Interviewer: The target is an (S)-ureidoglycine aminohydrolase cupin domain-containing protein from Tracheophyta.

Its sequence is: MSMASTSTPGSSSELTISVEHNPSKSRLSELGINSWPKWGCPPGKFMLKFDAQETCYLLRGEVKVYPKGSSEFVQFAAGDLVTIPKGISCTWDVSIAVDKHYKFESSSTAPSSE

The starting minibinder is: QPFFDRFSREELRELYRLYRRERRRLGREEALERVLAFLERKGKKKGLSESRVQRAFLHFAYLNQ

Co-folded model of the target and the binder:
């Protein structure tokens, strides 16, 4: 397929935080969620930078994440599977303490589905 | 947690106290730089960045609530 859909002039990949609400048990099992390390943080407002893409599944918490320079936010809570792209800087506004499984992904941006 | 595996509970507490003092005095970014410089002098910086250290301190605060 030689279609060139390069309408994006910048060098940044997708810097979109994605949220999947209440994924199925089979999807969580396929991902291996229970083998991922755990992390938590108290309520508060924290500036965070993501030097690797992170996928996480929240067991507890409620968070509004504001990308740097934006008044808009992405909200997620317990039961959500969240993917945060490498390179994003953001403020986490944590209203309920977070407890989650997480995994940093390798920084490859090109693995094809095979 | 790889960060926590490198340090005893007492060492983590002391690193966190250093971070808190420097943050109040100099702000978050400079404080994290000073923690990384300290870890480098101790030969314990490998694989750590400012963001990873900050996340470890948030987790430490969570665990010690």
């Amino acid at each position: 397929m030689s279609m060139a859909s390069t309408s994006t002039p910048g060098s940044s990949s997708e810097l979109t935080i994605s949220v999947e609400h209440n994924p199925s048990k089979s999807r969580l099992s396929e991902l291996g969620i229970n083998s991922w390390p755990k992390w938590g943080c108290p309520p508060g407002k924290f500036m965070l930078k993501f030097d690797a893409q992170e996928t996480c599944y929240l067991l507890r918490g409620e968070v509004k994440v504001y990308p740097k320079g934006s008044s808009e936010f992405v909200q997620f809570a317990a039961g959500d599977l969240v993917t945060i792209p490498k390179g994003i800087s953001c403020t986490w506004d944590v209203s309920i303490a977070v407890d989650k499984h997480y995994k940093f992904e390798s920084s490859s941006t090109a693995p094809s589905s095979e | 947690q790889p960060f926590f595996d490198r340090f005893s509970r007492e060492e983590l507490r002391e690193l966190y106290r250093l971070y808190r003092r420097e943050r109040r005095r100099l702000g978050r970014e400079e404080a994290l730089e000073r923690v990384l410089a300290f870890l480098e002098r101790k030969g314990k910086k490998k694989g750590l960045s400012e963001s990873r250290v900050q996340r470890a301190f948030l987790h430490f605060a969570y665990l010690n609530q």

All structures and binding outcomes here come from computation, not measurement.

What does P2G+F3M+Q54I do to the binder?

Designer: It is predicted to impair binding. In binder helix 3, I54 keeps Q54's contact with target L48 but cannot form its hydrogen bond to the target M47 backbone. In the binder's opening loop, position 2 stays free, while M3 gains target W39 and Y102. Hydrogen bonds to target D51 also disappear. Polar losses may outweigh the new packing, though no mutation is isolated.

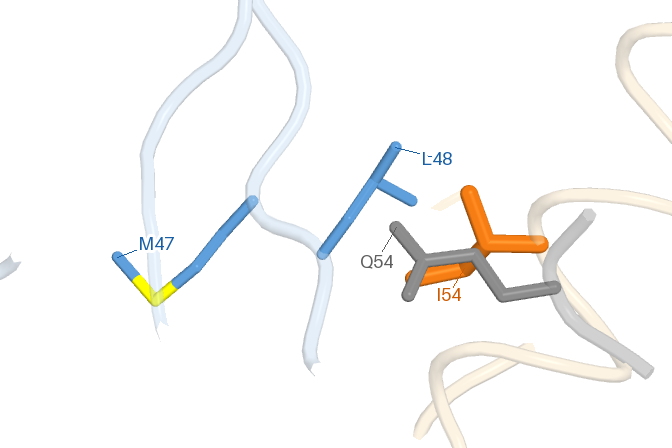
Q54I beside target M47 and L48, with the old side chain gray, the new one orange and target residues blue. Each close-up shows one of several predicted models, with close polar atoms joined by dashes; only those that persist from model to model count as bonds in the text.

Interviewer: What about R28F, in helix 2?

Designer: Predicted affinity falls. Binder R28 only grazes target M47, whereas the phenylalanine rests against target K45 and F46. Elsewhere, the binder loses a hydrogen bond and a salt bridge to target D51, along with contact with target F104, which may cost more than the ring adds.

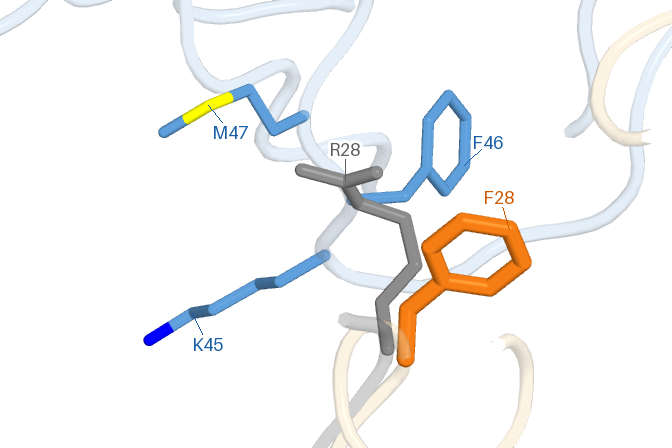
R28F near target K45, F46 and M47, with the old binder superimposed on the new pose.

Interviewer: How does S51A+L58F+Y62F fare in helix 3?

Designer: It is predicted to be severely damaging, leaving no reliable binding arrangement. Originally, binder S51 hydrogen-bonds to target D51, binder L58 lies against target W39 and F46, and binder Y62 covers target G40, C41 and A97. Removing the hydroxyls or enlarging the leucine could each spoil the fit.

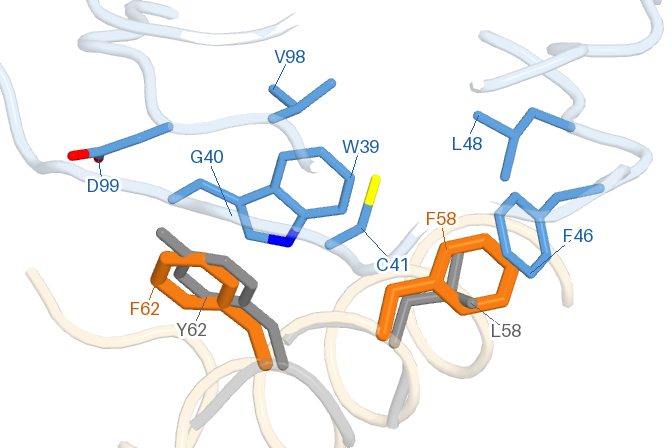
L58F and Y62F among target W39, G40, C41, F46 and D99.

Interviewer: And Q54Y alone?

Designer: That is predicted to be tolerated, without gain, so the starting sequence remains the working design. The tyrosine contacts target F46 and L48 but gives up glutamine's hydrogen bond to the target M47 backbone. Binder R28 now bonds to that backbone, perhaps compensating.

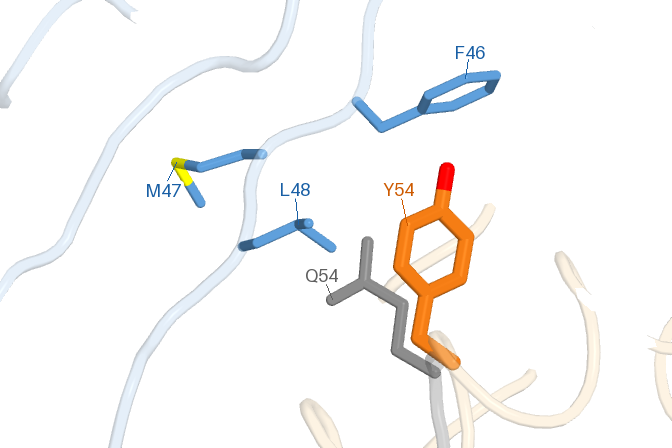
Q54Y alongside target F46, M47 and L48.

Interviewer: What happens with F3M by itself?

Designer: Predicted affinity rises, and this mutant becomes the working design. Neither side chain holds a steady target contact from this loop position. Binder S51 shifts its hydrogen bond from target D51 to the target K49 backbone, and binder R52 loses its salt bridge. These contacts do not readily explain the gain.

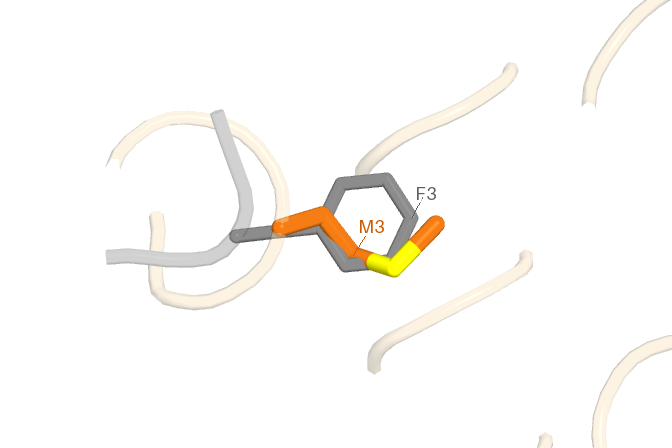
F3M, with no target residue near enough to show.

Interviewer: From there, what does M3F+L36R+R55Q do?

Designer: It is computed to be unfavorable. The restored binder F3 touches target W39, while position 36 in helix 2 stays off the interface. In helix 3, Q55 keeps arginine's contacts with target W39 and adds target L48, but loses the salt bridge to target E54. The binder also shifts. Undoing F3M plausibly contributes, but the effects are entangled.

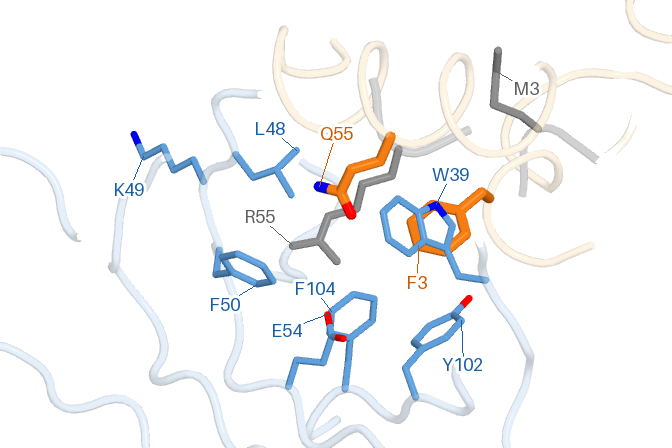
R55Q and M3F with target W39, L48, E54 and Y102.

Interviewer: What about H59Q, in helix 3?

Designer: The mutation is predicted to impair binding. Binder H59 lies against target W39 and hydrogen-bonds to the target G40 backbone. Glutamine keeps only the packing, and although binder Y62 gains target D99, that is not enough. The rigid histidine ring probably positions its hydrogen-bonding group better than a flexible amide.

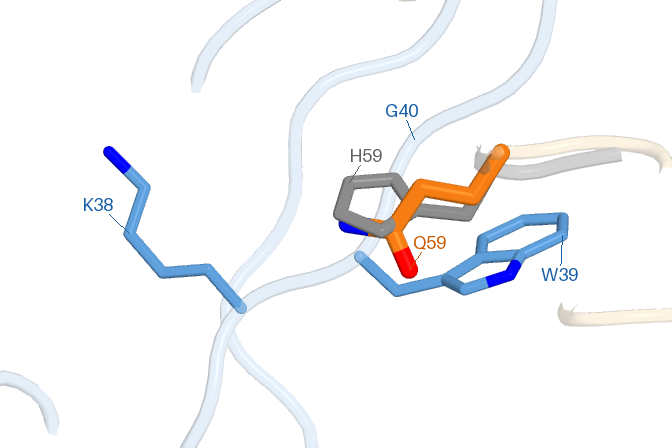
H59Q beside target K38, W39 and G40.

Interviewer: How does S51K+R55F+A61L come out, along the same helix?

Designer: Predicted affinity falls sharply. Binder K51 trades serine's bond to the target K49 backbone for salt bridges with target D51 and E54. Binder F55 loses arginine's salt bridge but meets target W39, L48 and F50, and binder L61 only skims target P42, where alanine sat against it. The binder moves, so the bulkier side chains may disturb its seating despite the new contacts.

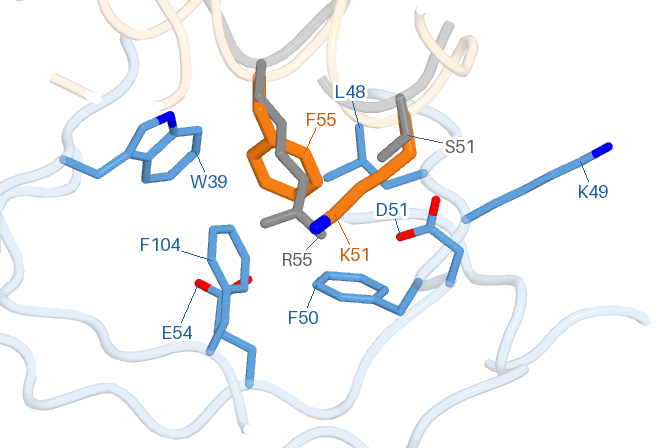
R55F and S51K among target W39, L48, K49, F50, D51 and E54.

Interviewer: And P2G+L36K+R55Q?

Designer: This combination is predicted to be advantageous and joins F3M in the working design. Binder G2 now brushes target P37 and Y102, while position 36 remains uninvolved. Binder Q55 again exchanges the salt bridge to target E54 for contact with target L48. Binder M3 now settles against target W39 and Y102, its backbone hydrogen-bonding to the latter. Replacing rigid proline with glycine may let the loop reach, but no single mutation can take the credit.

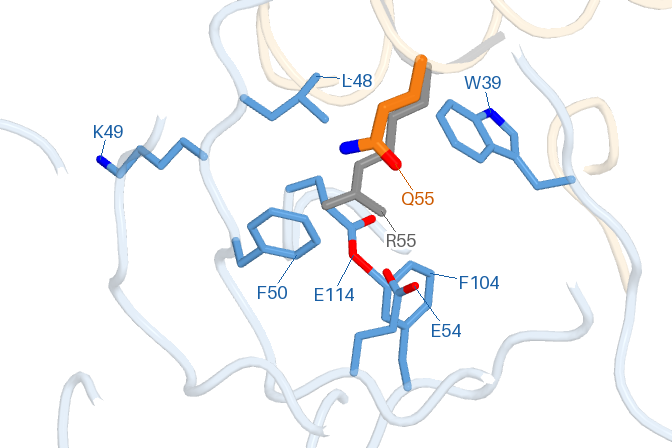
R55Q with target W39, L48 and E54.

Interviewer: What does S51F do to that design?

Designer: Predicted affinity holds level, so serine stays. The ring spreads over target L48, K49, F50, D51 and F104, but the hydrogen bond to the target K49 backbone goes. Broader packing seems merely to balance that loss.

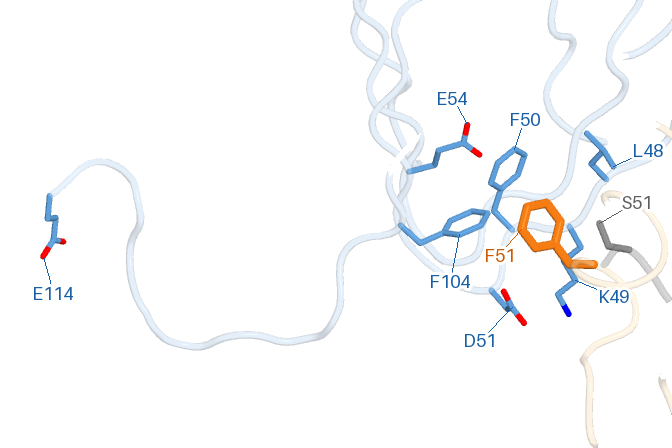
S51F among target L48, K49, F50, D51 and F104.

Interviewer: What about R28F+R34K+L48I?

Designer: It is computed to be neutral and is not kept. Binder positions 28 and 34 in helix 2, and 48 in the following loop, have no lasting target contact before or after. Binder R52 regains target D51 and F104 without evident benefit.

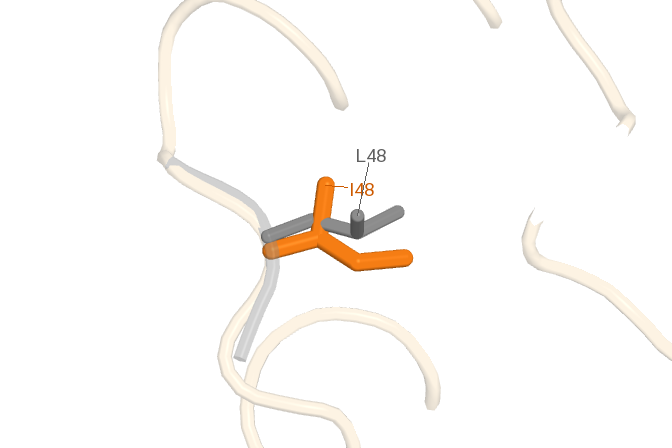
Binder L48I, with no target residue close enough to draw.

Interviewer: And Q55I, back in helix 3?

Designer: That is predicted to be damaging. Isoleucine preserves the packing against target W39 and L48, and the hydrogen bond from its own backbone to W39. However, binder M3 loses its backbone bond to target Y102. The branched side chain may subtly alter how the neighbouring loop sits.

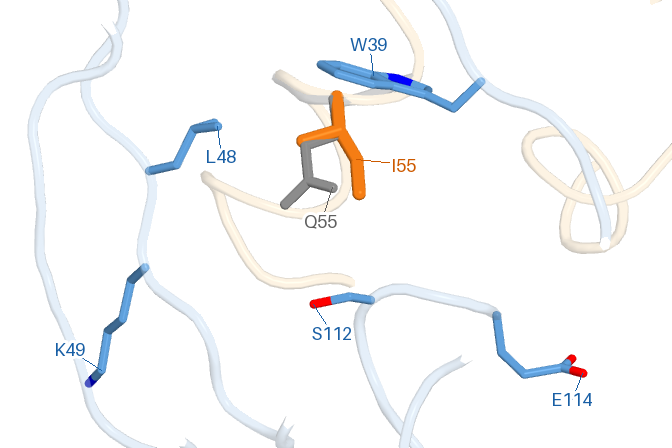
Q55I near target W39, L48 and K49.

Interviewer: How does R28F+E30K+L48I fare?

Designer: It is predicted to be tolerated, with no advantage, and the working design stands. None of these binder positions engages the target steadily in either version, which may be why even a charge reversal in helix 2 matters little. Binder R52 adds contact with target F104.

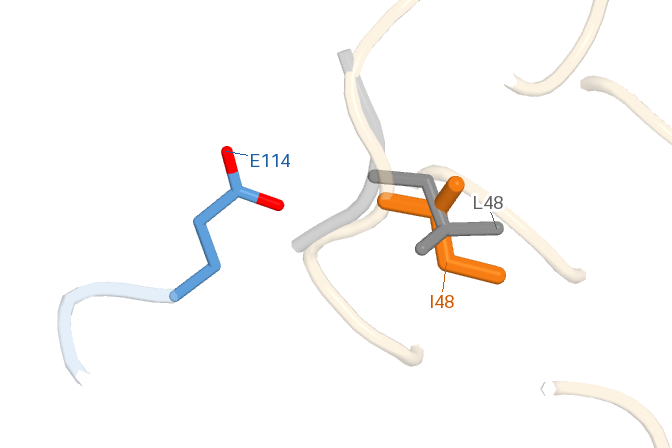
Binder L48I shown with target E114.

Interviewer: What comes of R6E+S8T+Q54M?

Designer: Predicted binding is essentially unchanged, so none is carried forward. In the opening loop, binder position 6 loses a faint contact with target P111, and position 8 stays free. Binder Q54 by now only brushes target F46, M47 and L48, so methionine, which rests against L48, probably has little to disrupt. Binder Y62 gains a hydrogen bond to target D99.

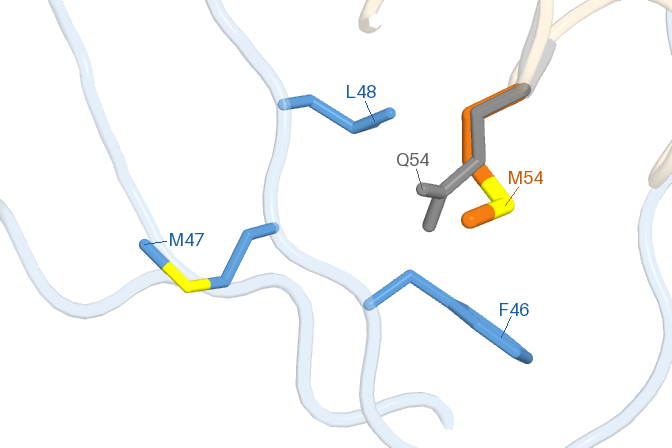
Q54M beside target F46, M47 and L48.

Interviewer: And D5H, in the opening loop?

Designer: It is computed to make no real difference, and aspartate stays. Binder D5 has no stable partner, and histidine only grazes target E114, apparently too lightly to matter.

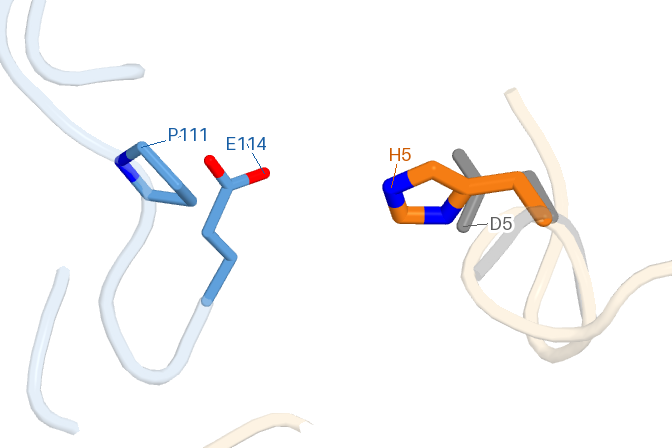
D5H with target P111 and E114.

Interviewer: What does Y62S do, near the end of helix 3?

Designer: Predicted affinity drops steeply. Binder Y62 spans target G40, C41, A97 and D99, whereas the serine mutant cannot be placed on the target with confidence. Glycine and alanine leave room for a broad ring, and serine is probably too small to cover that surface.

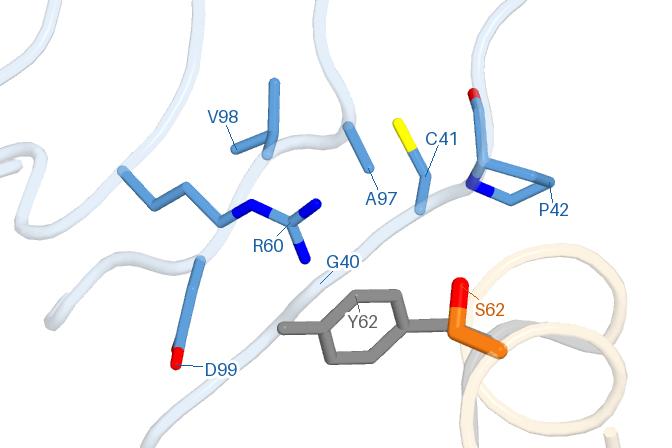
Y62S near target G40, C41, A97 and D99, with the mutant overlaid on the earlier design's pose.

Interviewer: What about M3L?

Designer: It is computed to be unfavorable. Leucine retains contact with target W39 and the loop's backbone bond to target Y102, but loses methionine's packing against that tyrosine. A long, flexible, unbranched side chain seems better able to reach both aromatic residues here.

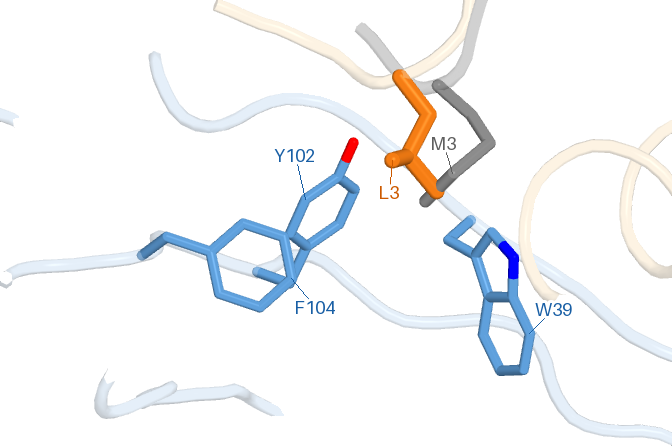
M3L beside target W39, Y102 and F104.

Interviewer: And H59R?

Designer: This is predicted to impair binding severely. No dependable complex emerges, so arginine's contacts are unknown. Histidine both touches target W39 and bonds to the target G40 backbone. Since glutamine also falls short, the site appears to need the ring's particular geometry as well as a hydrogen-bond donor.

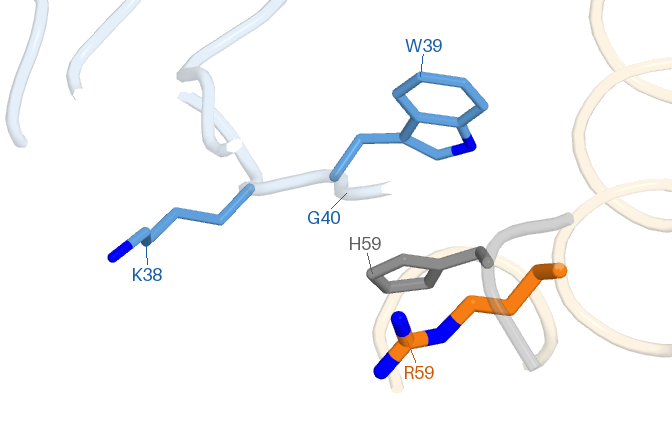
H59R with target K38, W39 and G40.

Interviewer: How does R52P+L58S+A61I come out?

Designer: It is computed to be strongly unfavorable, with no trustworthy placement. Beforehand, binder R52 and A61 only skim target S112 and P42, respectively, but binder L58 nestles among target W39, C41, P42 and F46. Serine would remove much of that hydrophobic contact, proline could distort helix 3, and isoleucine could crowd the interface. Their shares cannot be separated.

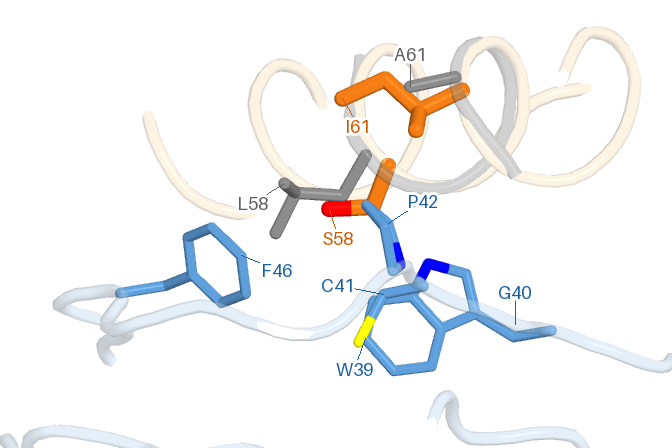
L58S and A61I near target W39, C41, P42 and F46, with the mutant overlaid on the earlier design's pose.

Interviewer: Which design is best overall?

Designer: The one carrying P2G+F3M+L36K+R55Q. Its predicted binding is far better than the starting design's, and its interface is modelled with confidence.

Its sequence is: QGMFDRFSREELRELYRLYRRERRRLGREEALERVKAFLERKGKKKGLSESRVQQAFLHFAYLNQ

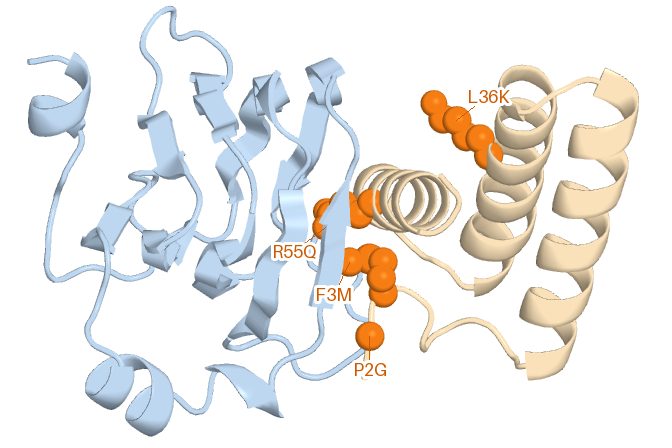
The whole final complex, with the target pale blue, the binder pale orange and side chains that differ from the start as orange spheres.

Interviewer: So what does this target want from a binder?

Designer: The predictions favor a helix and a loop gathered around target W39, which binder M3, Q55, L58 and H59 all touch. On the helix, they favor histidine at 59 to reach the target G40 backbone, a broad tyrosine at 62, and glutamine over isoleucine at 55. Leucine at 58 suits the hydrophobic patch by target F46, although it is only ever replaced alongside other mutations. Binder position 51 accepts either a hydrogen-bonding serine or a packing phenylalanine. In the loop, methionine at 3 bridges target W39 and Y102, possibly helped by glycine at 2.

The predictions argue against shrinking binder position 62, putting glutamine or arginine at 59, or using leucine at 3. Changing several helix 3 contacts together is computed to be very costly in each combination tried. Mutations away from the interface mostly do little, and extra packing alone does not ensure higher predicted affinity, especially where it displaces a hydrogen bond.